User: An arginine on the first helix of cytidine deaminase sits where charged side chains meet a patch of leucines. What does a nanobody need to bind there?

The target: MTRDLLIERAREAAERAYAPYSGFKVGAALLTANQKVFSGCNVENASYGATVCAERAAVCAAVAHGENSFTQIAVVALSAGQLQLAHPCGICRQVLAEFASPDLLIHLLDPDEGLQTLRFGDIFPLAFEL

The starting nanobody: QVQLQESGGGLVQAGGSLRLSCAASGSDIDTYVITWYRQAPGKQREWVATMFSAGFTYYASSVEGRFTLSRDNAKNTVYLQMNSLKPEDTAVYYCNLEDDDDDYWGQGTQVTVSS

The two are predicted to dock like this:
């Protein structure tokens, strides 16, 4: 199942995150319109503005491989190996908005609600456009 | 067509154990995301535990350490082992099987935990 695969890829990516400052490890798995999967994890920096979020890392990997149209993304967060809730941050939502329609599905794994699927347009209705 | 039959509910004293079963027919359970929900009277349905098709399990914080999901593919059945039961666990428990296209629900089984 596509959603299962994306959640597992996101979890695997989260385990590889570089998060020495917060301990908050995030992974993302991005499904392209061509049915390819790209993953990424957060890479923290001592200069906080230089930190790269998992979603952005996944987008960069996809674009570097010629994929620029996305249909689904899974995001999984771990702290000390335990599930934590993480929604895409504002910068990551704007990064996703450059390439995805409001119909992009976002799969999250919530420690209280379990598996959740959101529509991107419902959580970021006023994306910045030029 | 997938059909689900839940069983194993009943009345148990606090501190006791029950094992819920969800037997599926019409498709193999290892191709689905399997979720248990519960609903107490007058409350919204609450997530309990999920098993992904690859066997990964996750539990709500309220039940972690006390409840265990497992499955037996030969019997096409998923189990929820519930230990150290509390009165707060009293609810109707529902089994759900879900894939990309469909979701299937059982009729529910009542669990009542008395003090």
């Amino acid at each position: 199942m596509t959603r299962d695969l994306l959640i597992e890829r996101a979890r695997e990516a989260a385990e590889r995150a570089y998060a020495p400052y917060s301990g908050f490890k995030v992974g993302a798995a991005l499904l392209t319109a061509n049915q390819k999967v790209f993953s990424g994890c957060n890479v923290e920096n001592a200069s906080y503005g230089a930190t790269v979020c998992a979603e952005r890392a996944a987008v960069c990997a996809a674009v570097a491989h010629g994929e620029n149209s996305f249909t689904q993304i899974a995001v999984v967060a771990l702290s000390a190996g335990q599930l934590q809730l993480a929604h895409p941050c504002g910068i990551c939502r704007q990064v996703l908005a450059e390439f995805a329609s409001p119909d992009l599905l976002i799969h999250l794994l919530d420690p209280d609600e379990g598996l959740q699927t959101l529509r991107f347009g419902d959580i970021f209705p006023l994306a910045f456009e030029l | 067509q997938v059909q689900l039959q839940e069983s194993g509910g009943g009345l148990v004293q606090a501190g006791g154990s029950l094992r819920l079963s969800c037997a599926a027919s019409g498709s193999d359970i290892d191709t689905y995301v399997i979720t248990w929900y519960r609903q107490a009277p007058g409350k919204q349905r609450e997530w309990v535990a999920t098993m992904f098709s690859a066997g990964f399990t996750y539990y709500a914080s309220s039940v972690e350490g006390r409840f265990t999901l497992s499955r037996d593919n030969a019997k096409n059945t998923v189990y929820l082992q519930m230990n150290s039961l509390k009165p707060e666990d009293t609810a109707v428990y529902y089994c759900n099987l879900e894939d990309d296209d469909d979701d299937y629900w059982g009729q529910g089984t009542q669990v009542t935990v008395s003090s």

Reply: Mutations can probe that, though every structure and change in binding here is computed, not measured. Numbering runs sequentially along each chain, without an antibody scheme.

Initially, the nanobody's CDR2 lies along the target helix bearing Asp4, Ile7, Glu8 and Arg11. CDR3 meets the target's N-terminus, and framework Trp47 rests on target residues Pro111 to Gly114. Each round mutates the incumbent, the best nanobody so far.

User: Is it true that valine in place of Phe56, with glutamine in place of Glu98, would leave binding unaffected?

Reply: No, predicted binding drops. Phe56 in CDR2 lies against target Glu8, and Glu98 in CDR3 forms a salt bridge with target Arg3. Neutral glutamine cannot keep that charge pairing, but the variant has no reliable pose, and either mutation could be responsible.

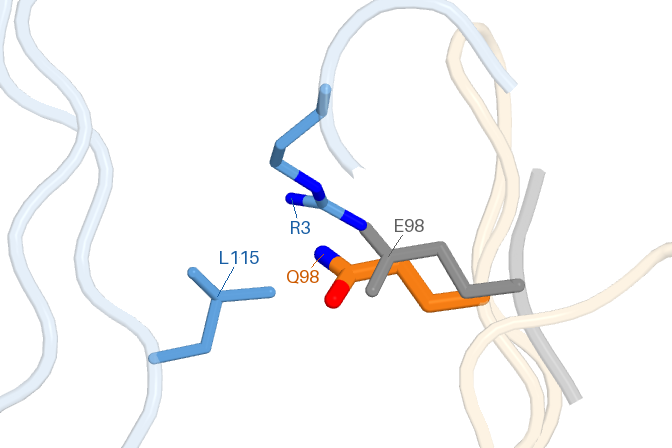
Glutamine in place of Glu98 near target Arg3 and Leu115, with the old side chain gray, the new one orange and target residues blue. Only one of the repeated predictions is pictured each time, with dashes for its possible hydrogen bonds; the text counts only contacts that most of the models share.

User: Should I expect arginine in place of both Phe52 and Tyr58 to leave binding intact, or change it?

Reply: Change it, for the worse, in the prediction. These CDR2 rings cover greasy target surface: Phe52 touches Ile7, while Tyr58 touches Leu83 and Leu109 and hydrogen-bonds to Arg11. No dependable pose emerges, perhaps because positive charges suit neither that surface nor Arg11.

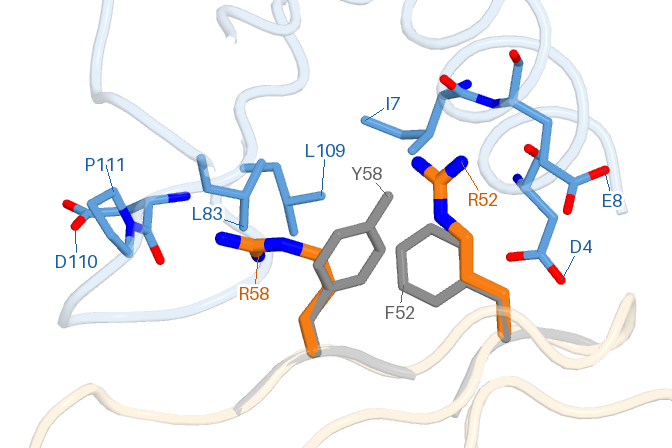
Arginine in place of Phe52 and Tyr58, overlaid on the earlier pose near target Ile7, Leu83 and Leu109.

User: I'm worried about leucine in place of Phe52, proline in place of Asp99 and lysine in place of Asp100. Should I be?

Reply: No, predicted binding stays about the same. Leu52 touches target Asp4 instead of Ile7. CDR3 gives up both aspartates' contacts with target Met1 and Asp100's hydrogen bonds to Thr2, suggesting that these contribute little. The starting design remains the incumbent.

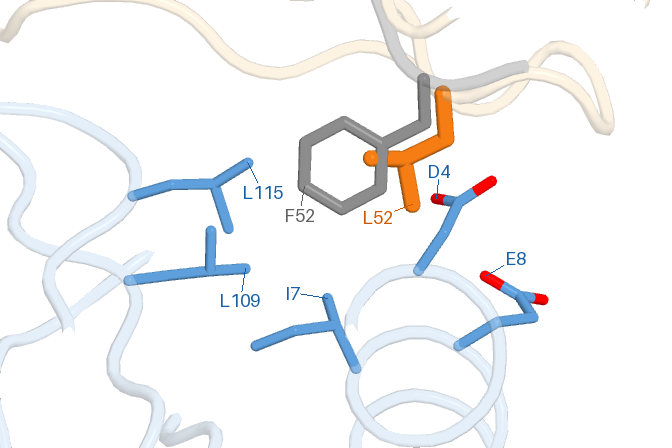
Leucine in place of Phe52, near target Asp4 and Ile7.

User: Would serine in place of Phe56 leave binding unaffected?

Reply: No, predicted binding rises, making this the incumbent. Where the ring merely leaned on target Glu8, serine hydrogen-bonds to it, and a small hydroxyl plausibly suits a carboxylate better. The nanobody's Phe52 also picks up target Leu115.

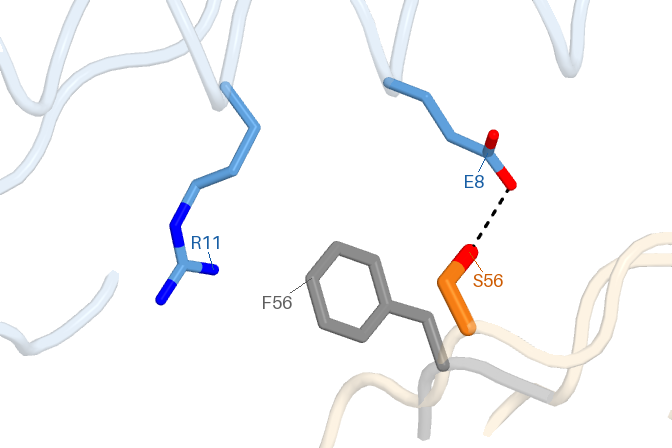
Serine in place of Phe56, near target Glu8 and Arg11.

User: What should I expect from methionine in place of Phe52, asparagine in place of Ser53 and tryptophan in place of Glu98?

Reply: Much weaker predicted binding. In the incumbent, Phe52 nestles among target Asp4, Ile7, Glu8 and Leu115, Ser53 hydrogen-bonds to Asp4, and Glu98 pairs with Arg3. The variant disturbs all these positions and cannot be placed confidently, so no single mutation takes the blame.

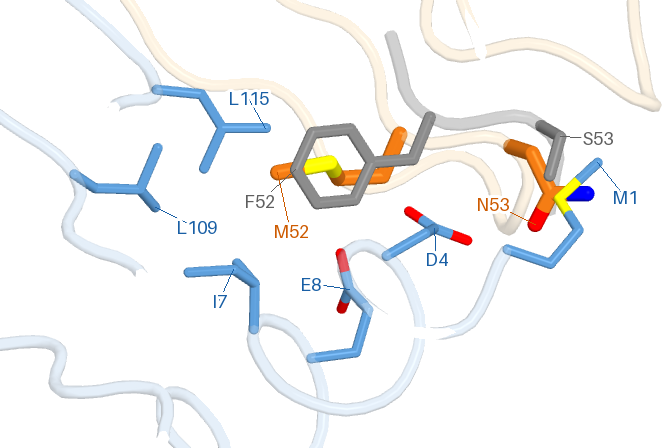
Methionine in place of Phe52 and asparagine in place of Ser53, near target Asp4, Ile7 and Glu8.

User: Might arginine in place of Gly55 wreck binding?

Reply: Yes, binding is predicted to worsen sharply. Gly55 has no lasting target contact, so contacts do not explain why the pose becomes uncertain. Glycine allows backbone shapes that other residues resist, and the CDR2 turn may need one.

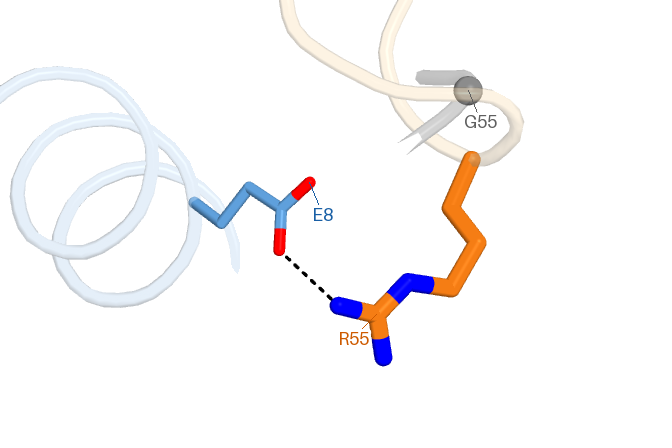
Arginine in place of Gly55, near target Glu8.

User: Is it true that tyrosine in place of Phe52, with lysine in place of Ser53, would make no difference?

Reply: No, predicted binding falls steeply, with no trustworthy pose. Lysine could in principle pair with target Asp4, but it is far longer than the serine bonded there. Tyrosine adds a hydroxyl to the ring beside target Ile7 and Leu115. Either might misfit.

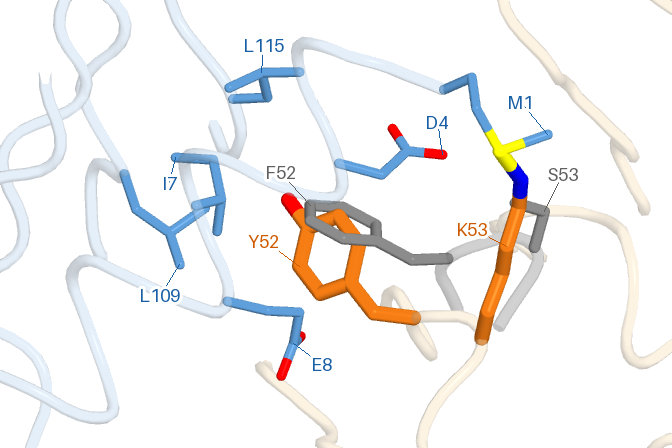
Tyrosine in place of Phe52 and lysine in place of Ser53, near target Asp4, Ile7 and Leu115.

User: Does tyrosine in place of Phe52 alone leave binding intact, or change it?

Reply: It changes it, much for the worse, in the prediction. Again no pose is convincing, so lysine is not needed for that loss. In this incumbent, the ring's niche against the target helix and Leu115 may not accommodate a hydroxyl.

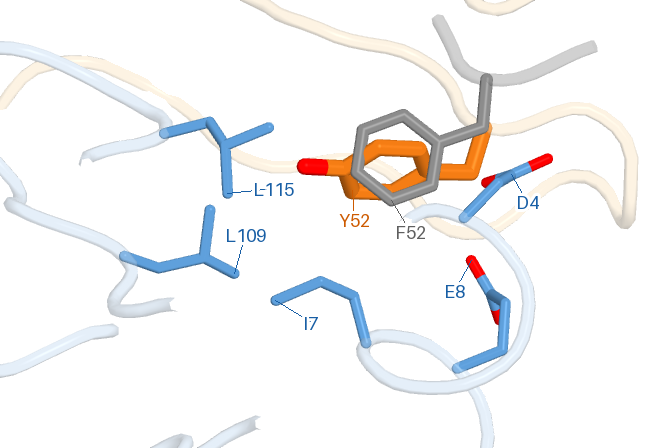
Tyrosine in place of Phe52, near target Ile7, Glu8 and Leu115.

User: Should I worry about valine in place of Phe52 and alanine in place of Ser53?

Reply: Yes, expected binding is far weaker, and the pose is unresolved. Valine has less reach across the target helix, and alanine lacks the hydroxyl that bonds to target Asp4. Their separate costs are unknown.

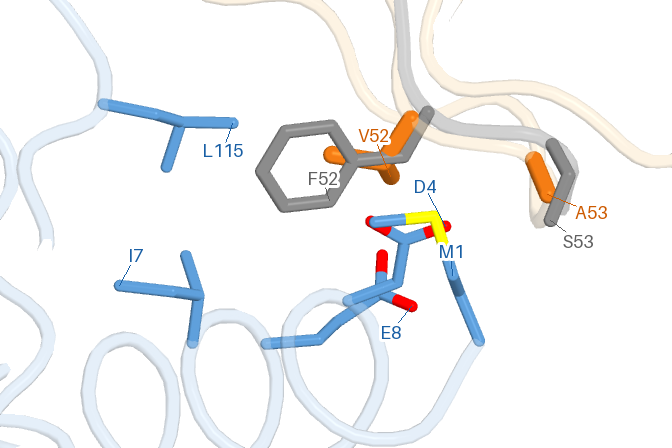
Valine in place of Phe52 and alanine in place of Ser53, near target Asp4 and Ile7.

User: Would binding be unaffected by leucine in place of Tyr58?

Reply: No, it is predicted to drop heavily. Tyr58 spreads across target Arg11, Leu83 and Leu109, whereas the leucine variant finds no reliable placement. Hydrophobicity alone seems insufficient; a broad, flat ring probably fits better.

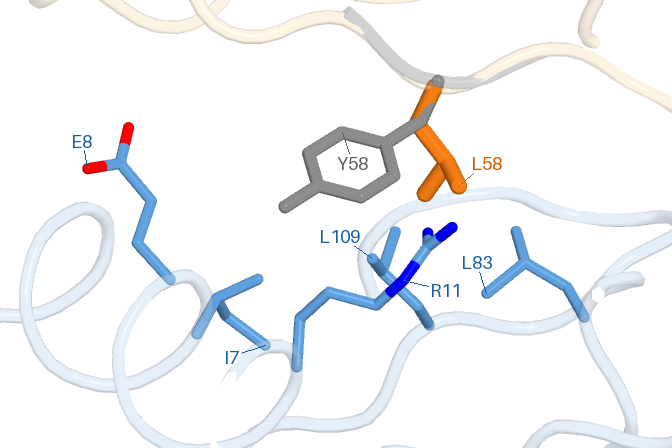
Leucine in place of Tyr58, overlaid on the earlier pose near target Arg11, Leu83 and Leu109.

User: Should I expect a change from leucine in place of Thr31, alanine in place of Val33 and phenylalanine in place of Tyr58?

Reply: Yes, a predicted improvement, and all three pass into the new incumbent. Phe58 keeps tyrosine's packing and adds target Ile7, consistent with a nonpolar ring suiting this patch. In CDR1, position 31 has no persistent contact before or after, and Ala33 grazes target Arg3 and Asp4, losing valine's brush with Met1. The credit cannot be divided.

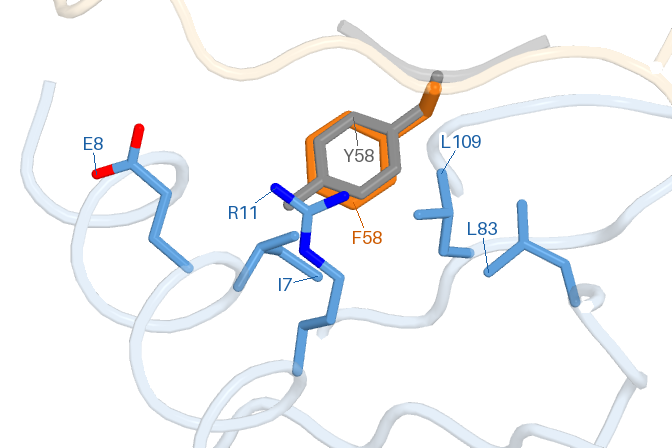
Phenylalanine in place of Tyr58, near target Ile7, Arg11, Leu83 and Leu109.

User: I'm worried about phenylalanine in place of Ser56 and tyrosine in place of Phe58. Should I be?

Reply: Yes, binding is predicted to worsen. Phe56 touches target Glu8 and Glu12 but forfeits serine's hydrogen bond. Tyr58 bonds to target Arg11 but loses Ile7. Together, these restored starting residues apparently give up more than they gain.

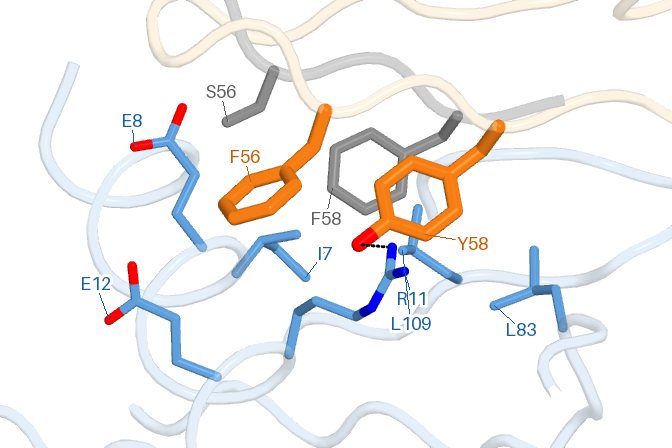
Phenylalanine in place of Ser56 and tyrosine in place of Phe58, near target Ile7, Glu8, Arg11 and Glu12.

User: Is it true that tyrosine in place of Phe52, with leucine in place of Ala54, would leave binding unaffected?

Reply: No, predicted binding rises, and the pair joins the incumbent. Tyr52 keeps target Asp4, Ile7 and Glu8 but leaves Leu115. Ala54 only skimmed Glu8; Leu54 presses against it, and the backbone of nanobody residues 54 to 56 now hydrogen-bonds to it. Framework Trp47 also reaches target Leu83.

Tyrosine alone fared badly earlier, so its effect appears to depend on context. Leu54, or the mutations adopted at 31, 33 and 58, may seat the loop differently.

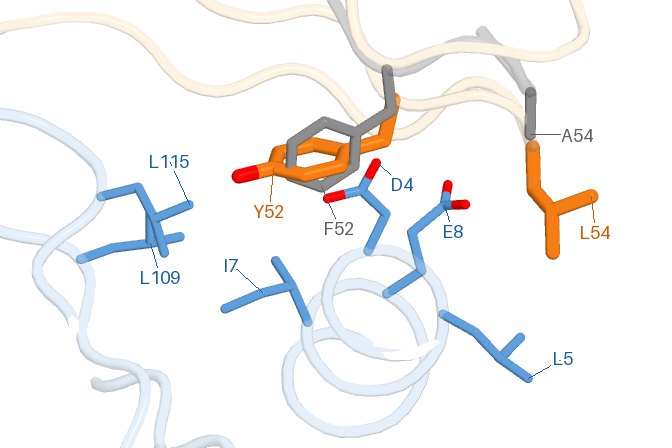
Tyrosine in place of Phe52 and leucine in place of Ala54, near target Asp4, Ile7 and Glu8.

User: Will isoleucine in place of Ala33 leave binding intact, or change it?

Reply: Change it, with a large predicted loss. Isoleucine presses on target Asp4, which alanine hardly reached. The nanobody gains Ser53 bonds to Asp4 and a Trp47 contact with Asp112, but Trp47 leaves Leu83, Ser56 stops packing on Glu8, and Thr57 loses its backbone bond to Arg11. The extra bulk probably tilts the nanobody.

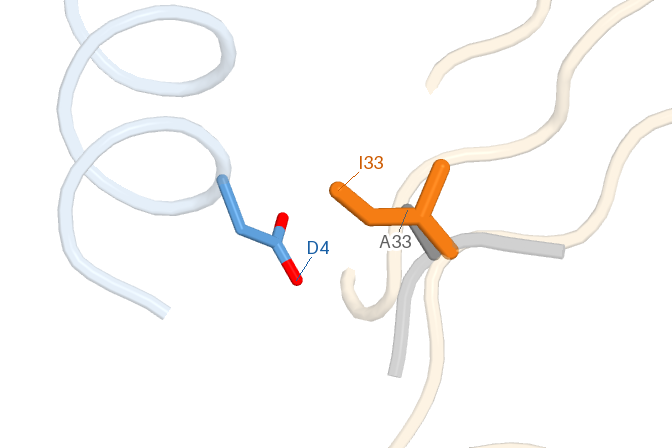
Isoleucine in place of Ala33, near target Asp4.

User: Could arginine in place of Gly55, with asparagine in place of Asp103, wreck binding?

Reply: Yes, predicted binding is far worse. Gly55's backbone bonds to target Glu8, but arginine scarcely reaches it despite their opposite charges. The nanobody's Tyr52 packing and Leu54 backbone bond to Glu8 also vanish, and new bonds to target Asp4 and Met1 do not compensate. Position 103 in CDR3 holds no stable contact either way, so Arg55, harmful alone earlier, is the likelier cause.

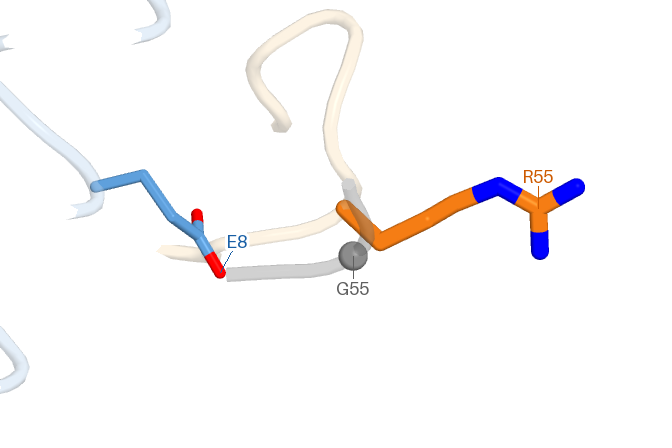
Arginine in place of Gly55, near target Glu8.

User: Would glutamate in place of Ala33, asparagine in place of Tyr52 and glutamine in place of Phe58 leave binding unaffected?

Reply: No, predicted binding falls drastically, leaving no credible pose. Glu33 would bring a negative charge near target Asp4. Smaller polar amides replace both the ring on the target helix and the ring spanning target Ile7, Arg11, Val76, Leu83 and Leu109. Any of these could contribute.

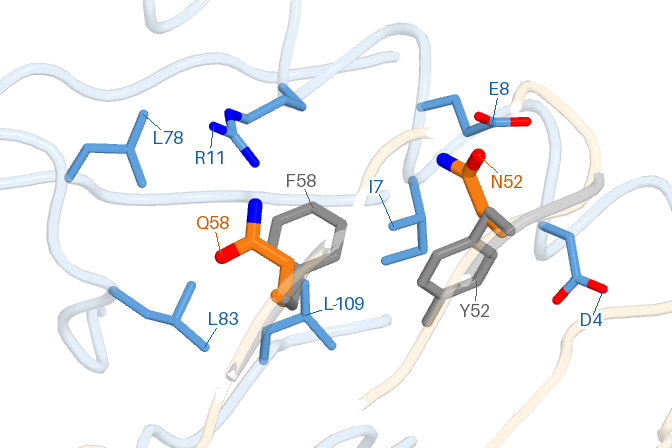
Asparagine in place of Tyr52 and glutamine in place of Phe58, overlaid on the earlier pose near target Ile7, Arg11, Leu83 and Leu109.

User: Which design comes out best, and what does this target want?

Reply: The design carrying Leu31, Ala33, Tyr52, Leu54, Ser56 and Phe58 is predicted to bind far better than the start, with moderate confidence in its interface.

Its sequence: QVQLQESGGGLVQAGGSLRLSCAASGSDIDLYAITWYRQAPGKQREWVATMYSLGSTFYASSVEGRFTLSRDNAKNTVYLQMNSLKPEDTAVYYCNLEDDDDDYWGQGTQVTVSS

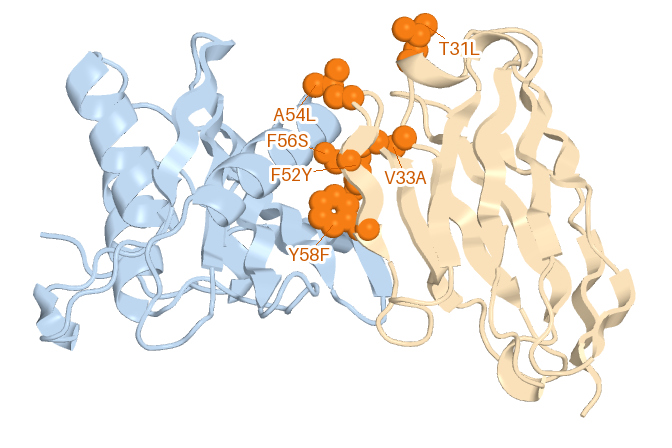
The final complex, with the target pale blue, the nanobody pale orange and side chains differing from the start as orange spheres.

The predictions favor an interface built on CDR2. Position 58 wants a ring, probably phenylalanine, over target Ile7, Arg11 and the leucine patch. Position 52 suits a ring against the helix, with tyrosine favored only in the later setting that includes Leu54. Target Glu8 favors a small hydroxyl at 56 and backbone hydrogen bonds from Leu54, Gly55 and Ser56.

Around that core, the model keeps Thr57's backbone bonded to target Arg11, Trp47 on target Leu83 and Pro111, Ser61 bonded to target Pro111 and Asp112, and Glu98 paired with target Arg3, though none is tested alone. The aspartates at 99 and 100 look dispensable.

The predictions argue against arginine at 55, added bulk at 33, leucine at 58, and swapping both rings for charged or amide side chains.